# Nanobody mutants against a bacterial replication protein

Target, a bacterial replication protein (possibly one domain of it): MNSEPSLTSTSAPALPIHWIESLFQRMTFAYGAKFADQWKGIDPDGLKRHWAEKLAGLTGEQLKAGVAKLDTLDWPPSLPQFIRLCKPTVEAVAAYYEALAGIEARKRGEMGKWSHPAIFWAATPMAYDFDQMTYSQIKHRWERALDEQLDKGEWRDIPKPVLALPEPGKTGLSREKAAQLVKDYGAEGVVKSATSKTDHKHWAKKIKARQKRGDKSLTLIQIKFADEALVGADA

Starting nanobody, numbered sequentially rather than by an antibody scheme: QLQLVESGGGLVQAGGSLRLSCTASGSYYAIGWFRQGPGKEREFVAYINVIFDLTYYADSVKGRFTISRDNAKNTLYLQMNSLKSEDTAVYYCAASTSLRNPDFNVWGKGTRVTVSS

Folding the sequences together gives this model.
């Protein structure tokens, strides 16, 4: 009788049309006739409703960040371009060098410095390529992998590194070292068990807990990404 | 809870000037001034949208009134010049604190402006 849990899946309403009218006026001021020509012949009311619906998931801070970037563009953005302006930007070249350094740190048993989990998860399948190729050789694949990860919006926690086991044939040492490494790196599972976890926002909750404890090793970008991830519950 | 406190109202001769202030105790996405004259409905005067960095004025006050903010003091100003008897009203500071509801949902108590001829 009360087993139907129907509910509030419709809880993320479109932005009010007034906000879209303000955004379009801002773009008119920035781009003039270029903005008017961009949408010439399109139903204005339908355009505004569509933007209102697609922007509903953004926070006020994200919208403000996107608006601040309008001054750097020669042409008014399309809707997908504007949404990307509102989201955190990860420079592909800087992210590549961050990932390279992080992969090397993990070979030494260190976590690495990862400003965003998307960088880690984009780099993981490409770790061999990082060892074997220059940036120019992998640039297209790296940019695609990074963009795909950034588009997900949710990521598993970055697992603790697992040191390489000895070569096959060394007796007892590899099992003992593997068990010791799991113990030494705490309650978090090894990489394989981490792939079965489903809390895609746990990394953000950990960042906020570190911030609450006053951890000064946090960067402003890590805090910003964590805040954005935790607000994304249909805010 | 965001609170808005207006000040600066008073009596002024037609053609004179007056500056209203509104101090905010917190954050908002938009903030501005509304007014209600004797026997009239409340009407929009001016507001600032902080997300889009845009300023809006009612036609009746364009060129005479200037809205501005001092971010360090979290204070909104309305500079009113060339005042007319029609400007006589209670002036309210109001803010919008939610993207989901664009309405101005936080209001000050108002400050009275009287323009004598």
């Amino acid at each position: 009788m009360n087993s139907e849990p129907s509910l509030t899946s419709t809880s993320a309403p479109a932005l009010p049309i007034h906000w879209i009218e303000s955004l379009f006026q801002r773009m008119t001021f920035a781009y003039g006739a270029k903005f008017a020509d961009q949408w010439k012949g399109i139903d204005p009311d339908g355009l505004k409703r569509h933007w209102a619906e697609k922007l509903a998931g953004l926070t006020g801070e994200q919208l403000k960040a996107g608006v601040a970037k309008l001054d750097t563009l020669d042409w008014p953005p399309s809707l997908p371009q504007f949404i990307r302006l509102c989201k955190p930007t990860v420079e592909a070249v800087a992210a590549y060098y961050e990932a390279l350094a992080g992969i090397e740190a993990r070979k030494r048993g260190e976590m690495g410095k990862w400003s965003h989990p998307a960088i880690f998860w984009a780099a993981t399948p490409m770790a061999y390529d990082f060892d074997q190729m220059t940036y120019s050789q992998i640039k297209h694949r790296w940019e695609r992998a990074l963009d795909e990860q950034l588009d997900k919006g949710e990521w598993r926690d970055i697992p603790k590194p697992v040191l390489a086991l000895p070569e096959p044939g060394k007796t007892g040492l590899s099992r003992e070292k593997a068990a010791q490494l799991v113990k030494d790196y705490g309650a978090e599972g090894v990489v394989k068990s981490a792939t079965s976890k489903t809390d895609h926002k746990h990394w953000a909750k950990k960042i906020k807990a570190r911030q609450k404890r006053g951890d000064k090793s946090l960067t402003l970008i890590q805090i910003k990404f964590a805040d954005e991830a935790l607000v994304g519950a249909d805010a | 809870q965001l609170q808005l406190v207006e000040s600066g109202g008073g009596l002024v001769q037609a053609g004179g000037s007056l500056r209203l202030s509104c101090t905010a105790s917190g954050s908002y996405y938009a903030i501005g001034w509304f007014r209600q004259g004797p026997g009239k409905e409340r009407e929009f005067v001016a507001y600032i949208n902080v997300i889009f960095d845009l300023t809006y004025y009612a036609d009746s006050v364009k060129g005479r009134f200037t809205i501005s903010r001092d971010n360090a003091k979290n204070t909104l100003y309305l500079q009113m010049n060339s005042l007319k008897s029609e400007d006589t009203a209670v002036y309210y500071c109001a803010a919008s604190t939610s993207l989901r509801n664009p309405d101005f949902n936080v209001w000050g108590k108002g400050t009275r402006v009287t323009v004598s001829s």

All structures and binding outcomes here are computed predictions, not laboratory measurements.

## The binder's CDR loops and flanking strand

S98F, in the binder's CDR3, ranks worse than the starting design. It replaces a small polar side chain with a large aromatic one. Neither version is placed reliably on the target, so contacts cannot explain the result, and the starting design remains the current lead.

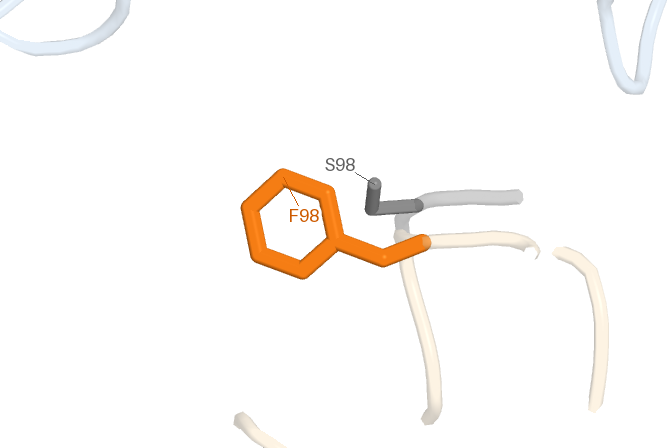
S98F, with no target residue near enough to draw; close-ups show the old side chain in gray, the new one in orange and target residues in blue. The close-ups each come from a single predicted structure, whose polar contacts are dashed; a bond that most other predictions lack is treated as absent in the text.

Y56G is expected to make little difference. It removes a whole tyrosine side chain from the binder strand that follows the CDR2 loop. The binding mode is uncertain both before and after, so the tie says little about this position. The mutation is not kept.

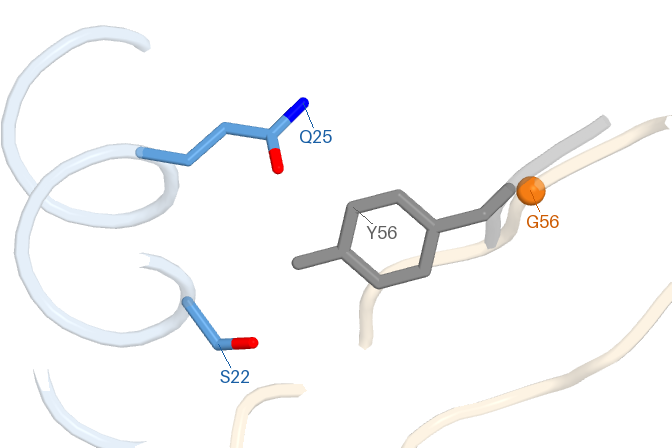
Y56G beside target S22 and Q25.

The CDR2 mutation I51F is expected to hurt. The side chain stays hydrophobic but becomes larger and flatter. With no dependable model of either complex, the cause is unclear.

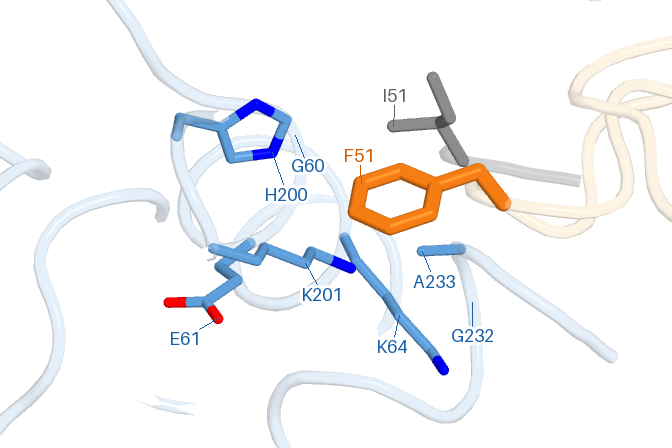
I51F with nearby target residues, including G60, E61 and K64.

I51V ranks worse than the current lead too. Valine keeps the branching of isoleucine and is one carbon smaller. Again there are no trustworthy contacts, though the two mutants together suggest that isoleucine is about the preferred size. I51 stays.

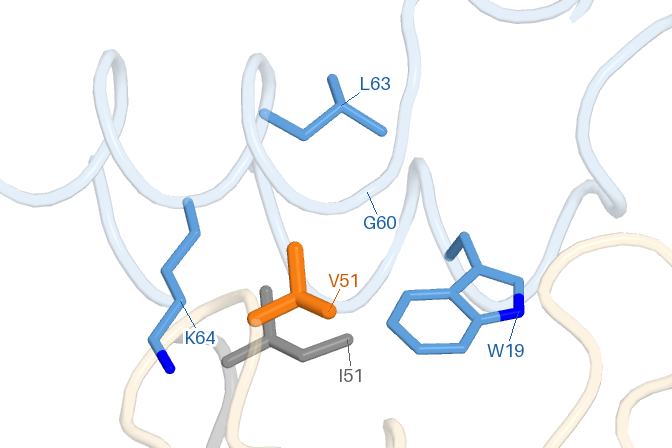
I51V among target W19, G60, L63 and K64.

With Y29T, in CDR1, the nanobody is expected to be a weaker binder. Threonine retains a hydroxyl but gives up the reach and flat surface of the ring. The docking remains too uncertain to say which matters, and the starting design is still the current lead.

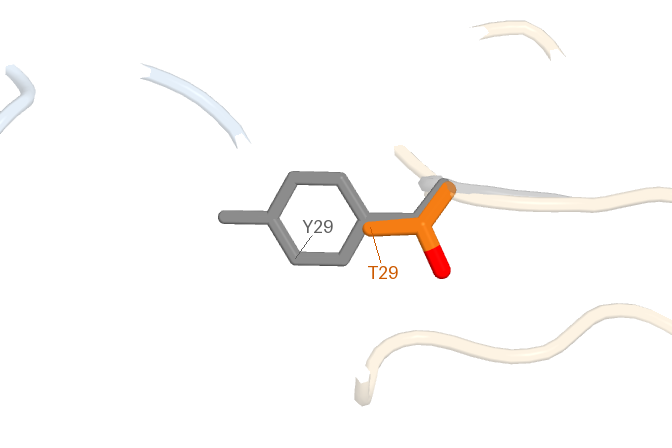
Y29T, with no target residue within drawing range.

L54G, in CDR2, ranks far better and becomes the current lead. The leucine version has no reliable placement, whereas the mutant takes up a defined one in which G54 just grazes S22 on a target helix. Since glycine adds almost no contact, the gain probably comes from removing an obstructing side chain or allowing a backbone turn that other residues adopt less easily.

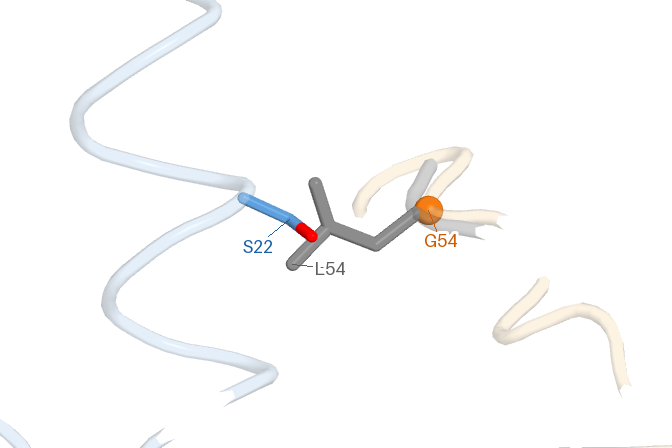
L54G next to target S22.

## The target helix at G60 to K64

Y29D is expected to hurt relative to the current lead, which now carries G54. The binder's tyrosine lies against target G60 and K64, where a ring can cover the backbone exposed by glycine and the hydrocarbon stem of lysine. Aspartate loses that packing and brings a negative charge near target E61, a likely source of repulsion. Elsewhere, binder P102 loses its packing against target L7. Y29 is retained.

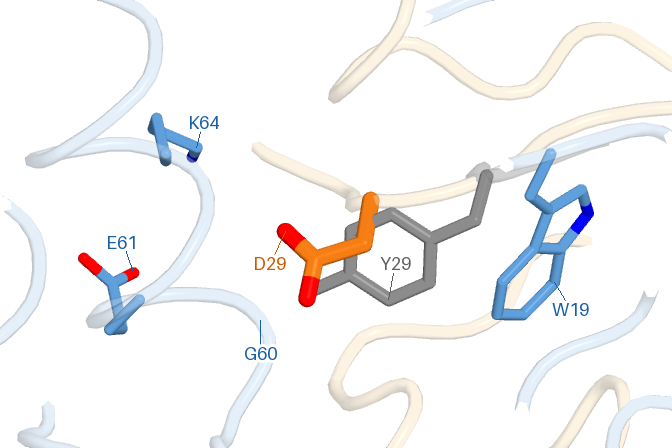
Y29D with target W19, G60, E61 and K64.

## The target helix around H18, W19 and S22

The Y56F mutant is expected to be a much weaker binder. In the current lead, Y56 rests against target H18 and W19 and forms hydrogen bonds to the H18 backbone and to S22. Phenylalanine keeps only the packing against H18, and binder D103 also loses its contact with target T8. The two side chains differ by just a hydroxyl, which appears both to supply the hydrogen bonds and to hold the ring against W19.

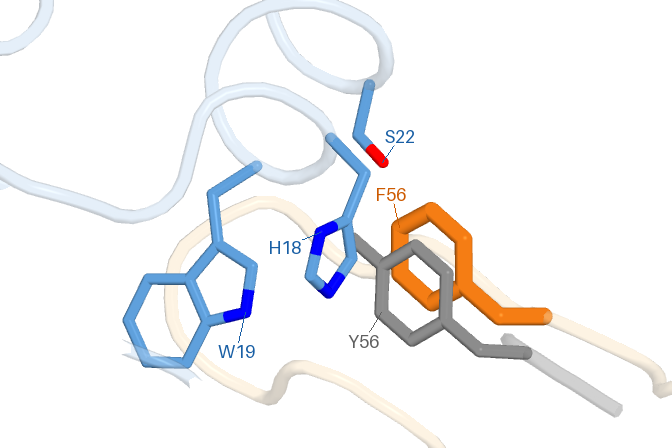
Y56F alongside target H18, W19 and S22.

Y56I ranks far worse than the current lead. Isoleucine offers neither the ring nor the hydroxyl that tyrosine uses against target H18, W19 and S22, and the nanobody can no longer be placed with confidence. Y56 stays. The earlier tie for Y56G comes from a design with L54 and no settled binding mode, where there was presumably little interaction to lose.

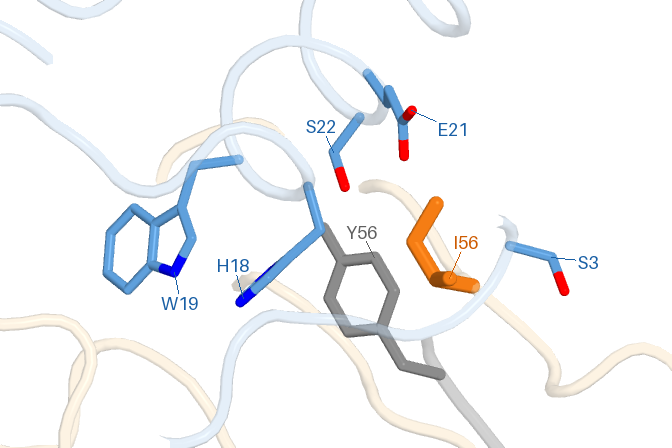
Y56I with target S3, H18, W19, E21 and S22.

F52I, in CDR2, is expected to hurt badly. The binder's phenylalanine sits among target L15, W19, L23 and V67, a hydrophobic patch where a loop and two helices meet. With isoleucine, the predicted complex becomes unreliable. Hydrophobicity alone seems insufficient, and the longer, broader ring is probably needed to span the patch, so F52 is kept.

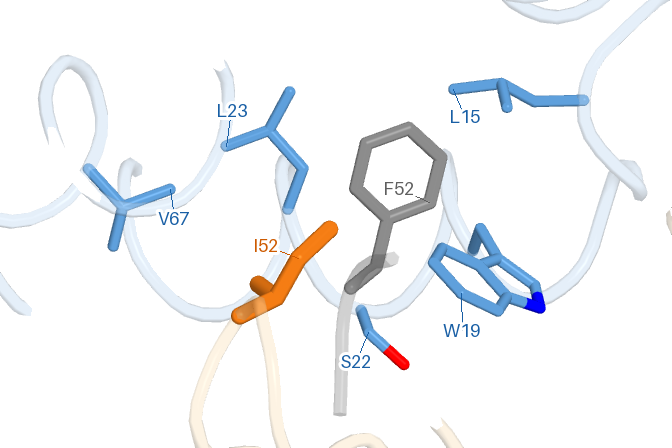
F52I among target L15, W19, S22, L23 and V67.

Y47N, on the strand leading into CDR2, ranks far worse. The binder's tyrosine lies against target P5, L7 and H18 and hydrogen-bonds to H18 and W19, while the mutant has no well-defined placement. Asparagine can also form hydrogen bonds, but it is likely too short to reach the same partners and has no ring to pack with. The current lead still carries L54G alone.

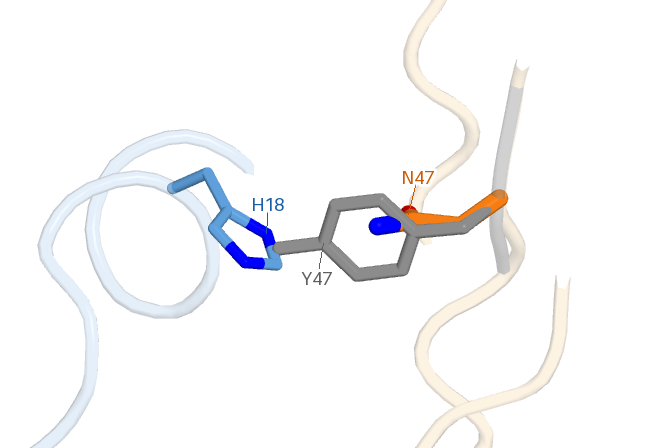
Y47N near target H18.

## CDR3, target W19 and the target's N-terminal stretch

S96I, in CDR3, is expected to help. Serine makes no consistent contact with the target, whereas isoleucine reaches target L7 and W19. Binder F52 also gains packing against target S22, while three binder residues lose packing near the target's N terminus: Y47 with P5, P102 with L7 and D103 with T8. Added nonpolar contact around W19 plausibly outweighs these peripheral losses. S96I joins L54G in the current lead.

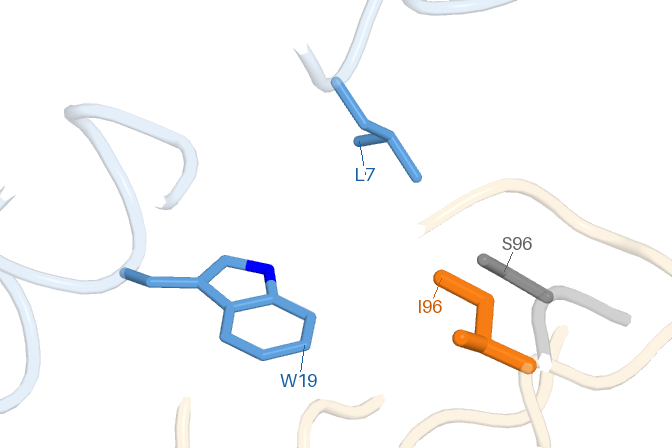
S96I with target L7 and W19.

Adding P102M, further along CDR3, gives what is expected to be a stronger binder. Proline only brushes target L7 and T8, but methionine nestles against target P13, P16 and W19. Its long, flexible, nonpolar side chain seems well suited to a surface made of proline and tryptophan rings. The nanobody also shifts on the target, and binder I51 gains packing against target W19 and G60, so the benefit may extend beyond the methionine's own contacts. P102M is carried forward.

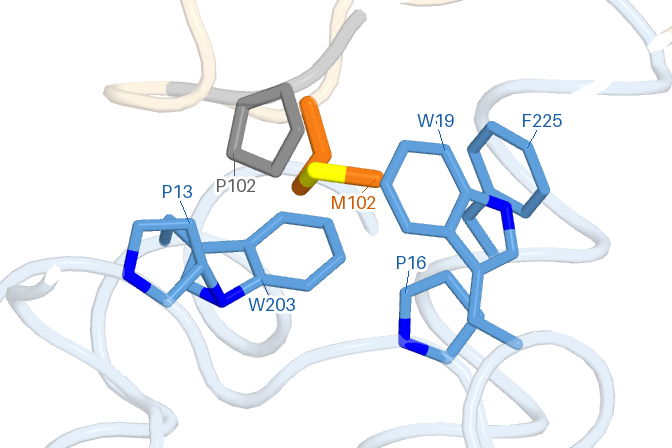
P102M with target P13, P16, W19, W203 and F225.

## CDR2 beside target S22 and R26

G54S ranks far worse than the current lead. Where glycine scarcely meets target S22, serine forms a hydrogen bond to it, but the nanobody moves. Binder F52 loses its packing against target L15 and S22, and binder D53 loses its salt bridge to target R26, although binder M102 picks up target L15. The new contacts apparently fail to repay those losses. Both leucine and serine rank far below glycine here, which suggests that the loop needs glycine's backbone freedom or lack of bulk. G54 is retained.

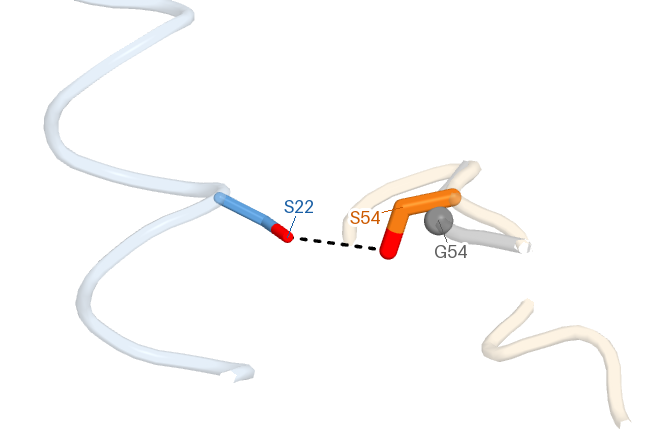
G54S next to target S22.

## The whole interface

The best design overall carries L54G, S96I and P102M. It ranks far better than the start, and its interface is predicted with confidence.

Its sequence is: QLQLVESGGGLVQAGGSLRLSCTASGSYYAIGWFRQGPGKEREFVAYINVIFDGTYYADSVKGRFTISRDNAKNTLYLQMNSLKSEDTAVYYCAAITSLRNMDFNVWGKGTRVTVSS

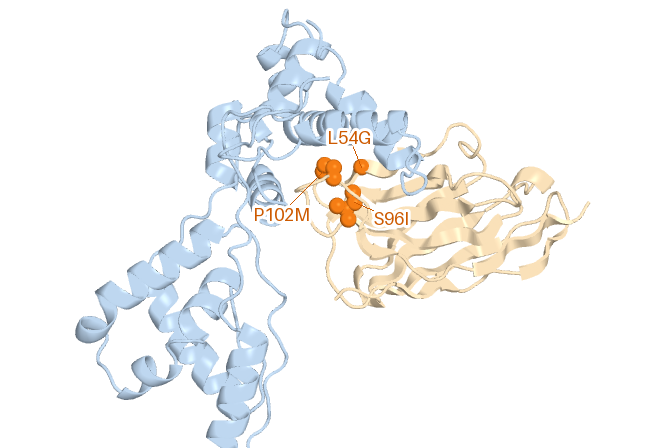
The whole final complex, with the target in pale blue, the binder in pale orange and the mutations L54G, S96I and P102M as orange spheres.

The predictions favor a binder that surrounds target W19 with nonpolar surface. Binder A30, N49, I51, F52, Y56, L99 and M102 all lie against this tryptophan. Phenylalanine is preferred at binder position 52, where it also reaches target L15, L23 and V67. In CDR3, isoleucine at 96 and methionine at 102 are favored, though I96 is not among the main contacts of the final model.

At binder positions 47 and 56, the predictions favor tyrosines, which combine ring packing with hydrogen bonds along the target helix bearing H18, W19 and S22. Binder D53 adds a salt bridge to target R26, though no mutant tests it. Against the target helix at G60 to K64, the preferred binder residues are I51 and Y29, the latter also hydrogen-bonding to target E61. The evidence for I51 is weaker, because its alternatives are compared only in designs without a reliable placement.

Glycine is favored at binder position 54 despite making almost no contact. The changes predicted to be worth avoiding are a side chain there, even one that gains a hydrogen bond, a negative charge at 29 beside target E61, loss of the hydroxyl at 56, and smaller, nonaromatic side chains at 47 or 52.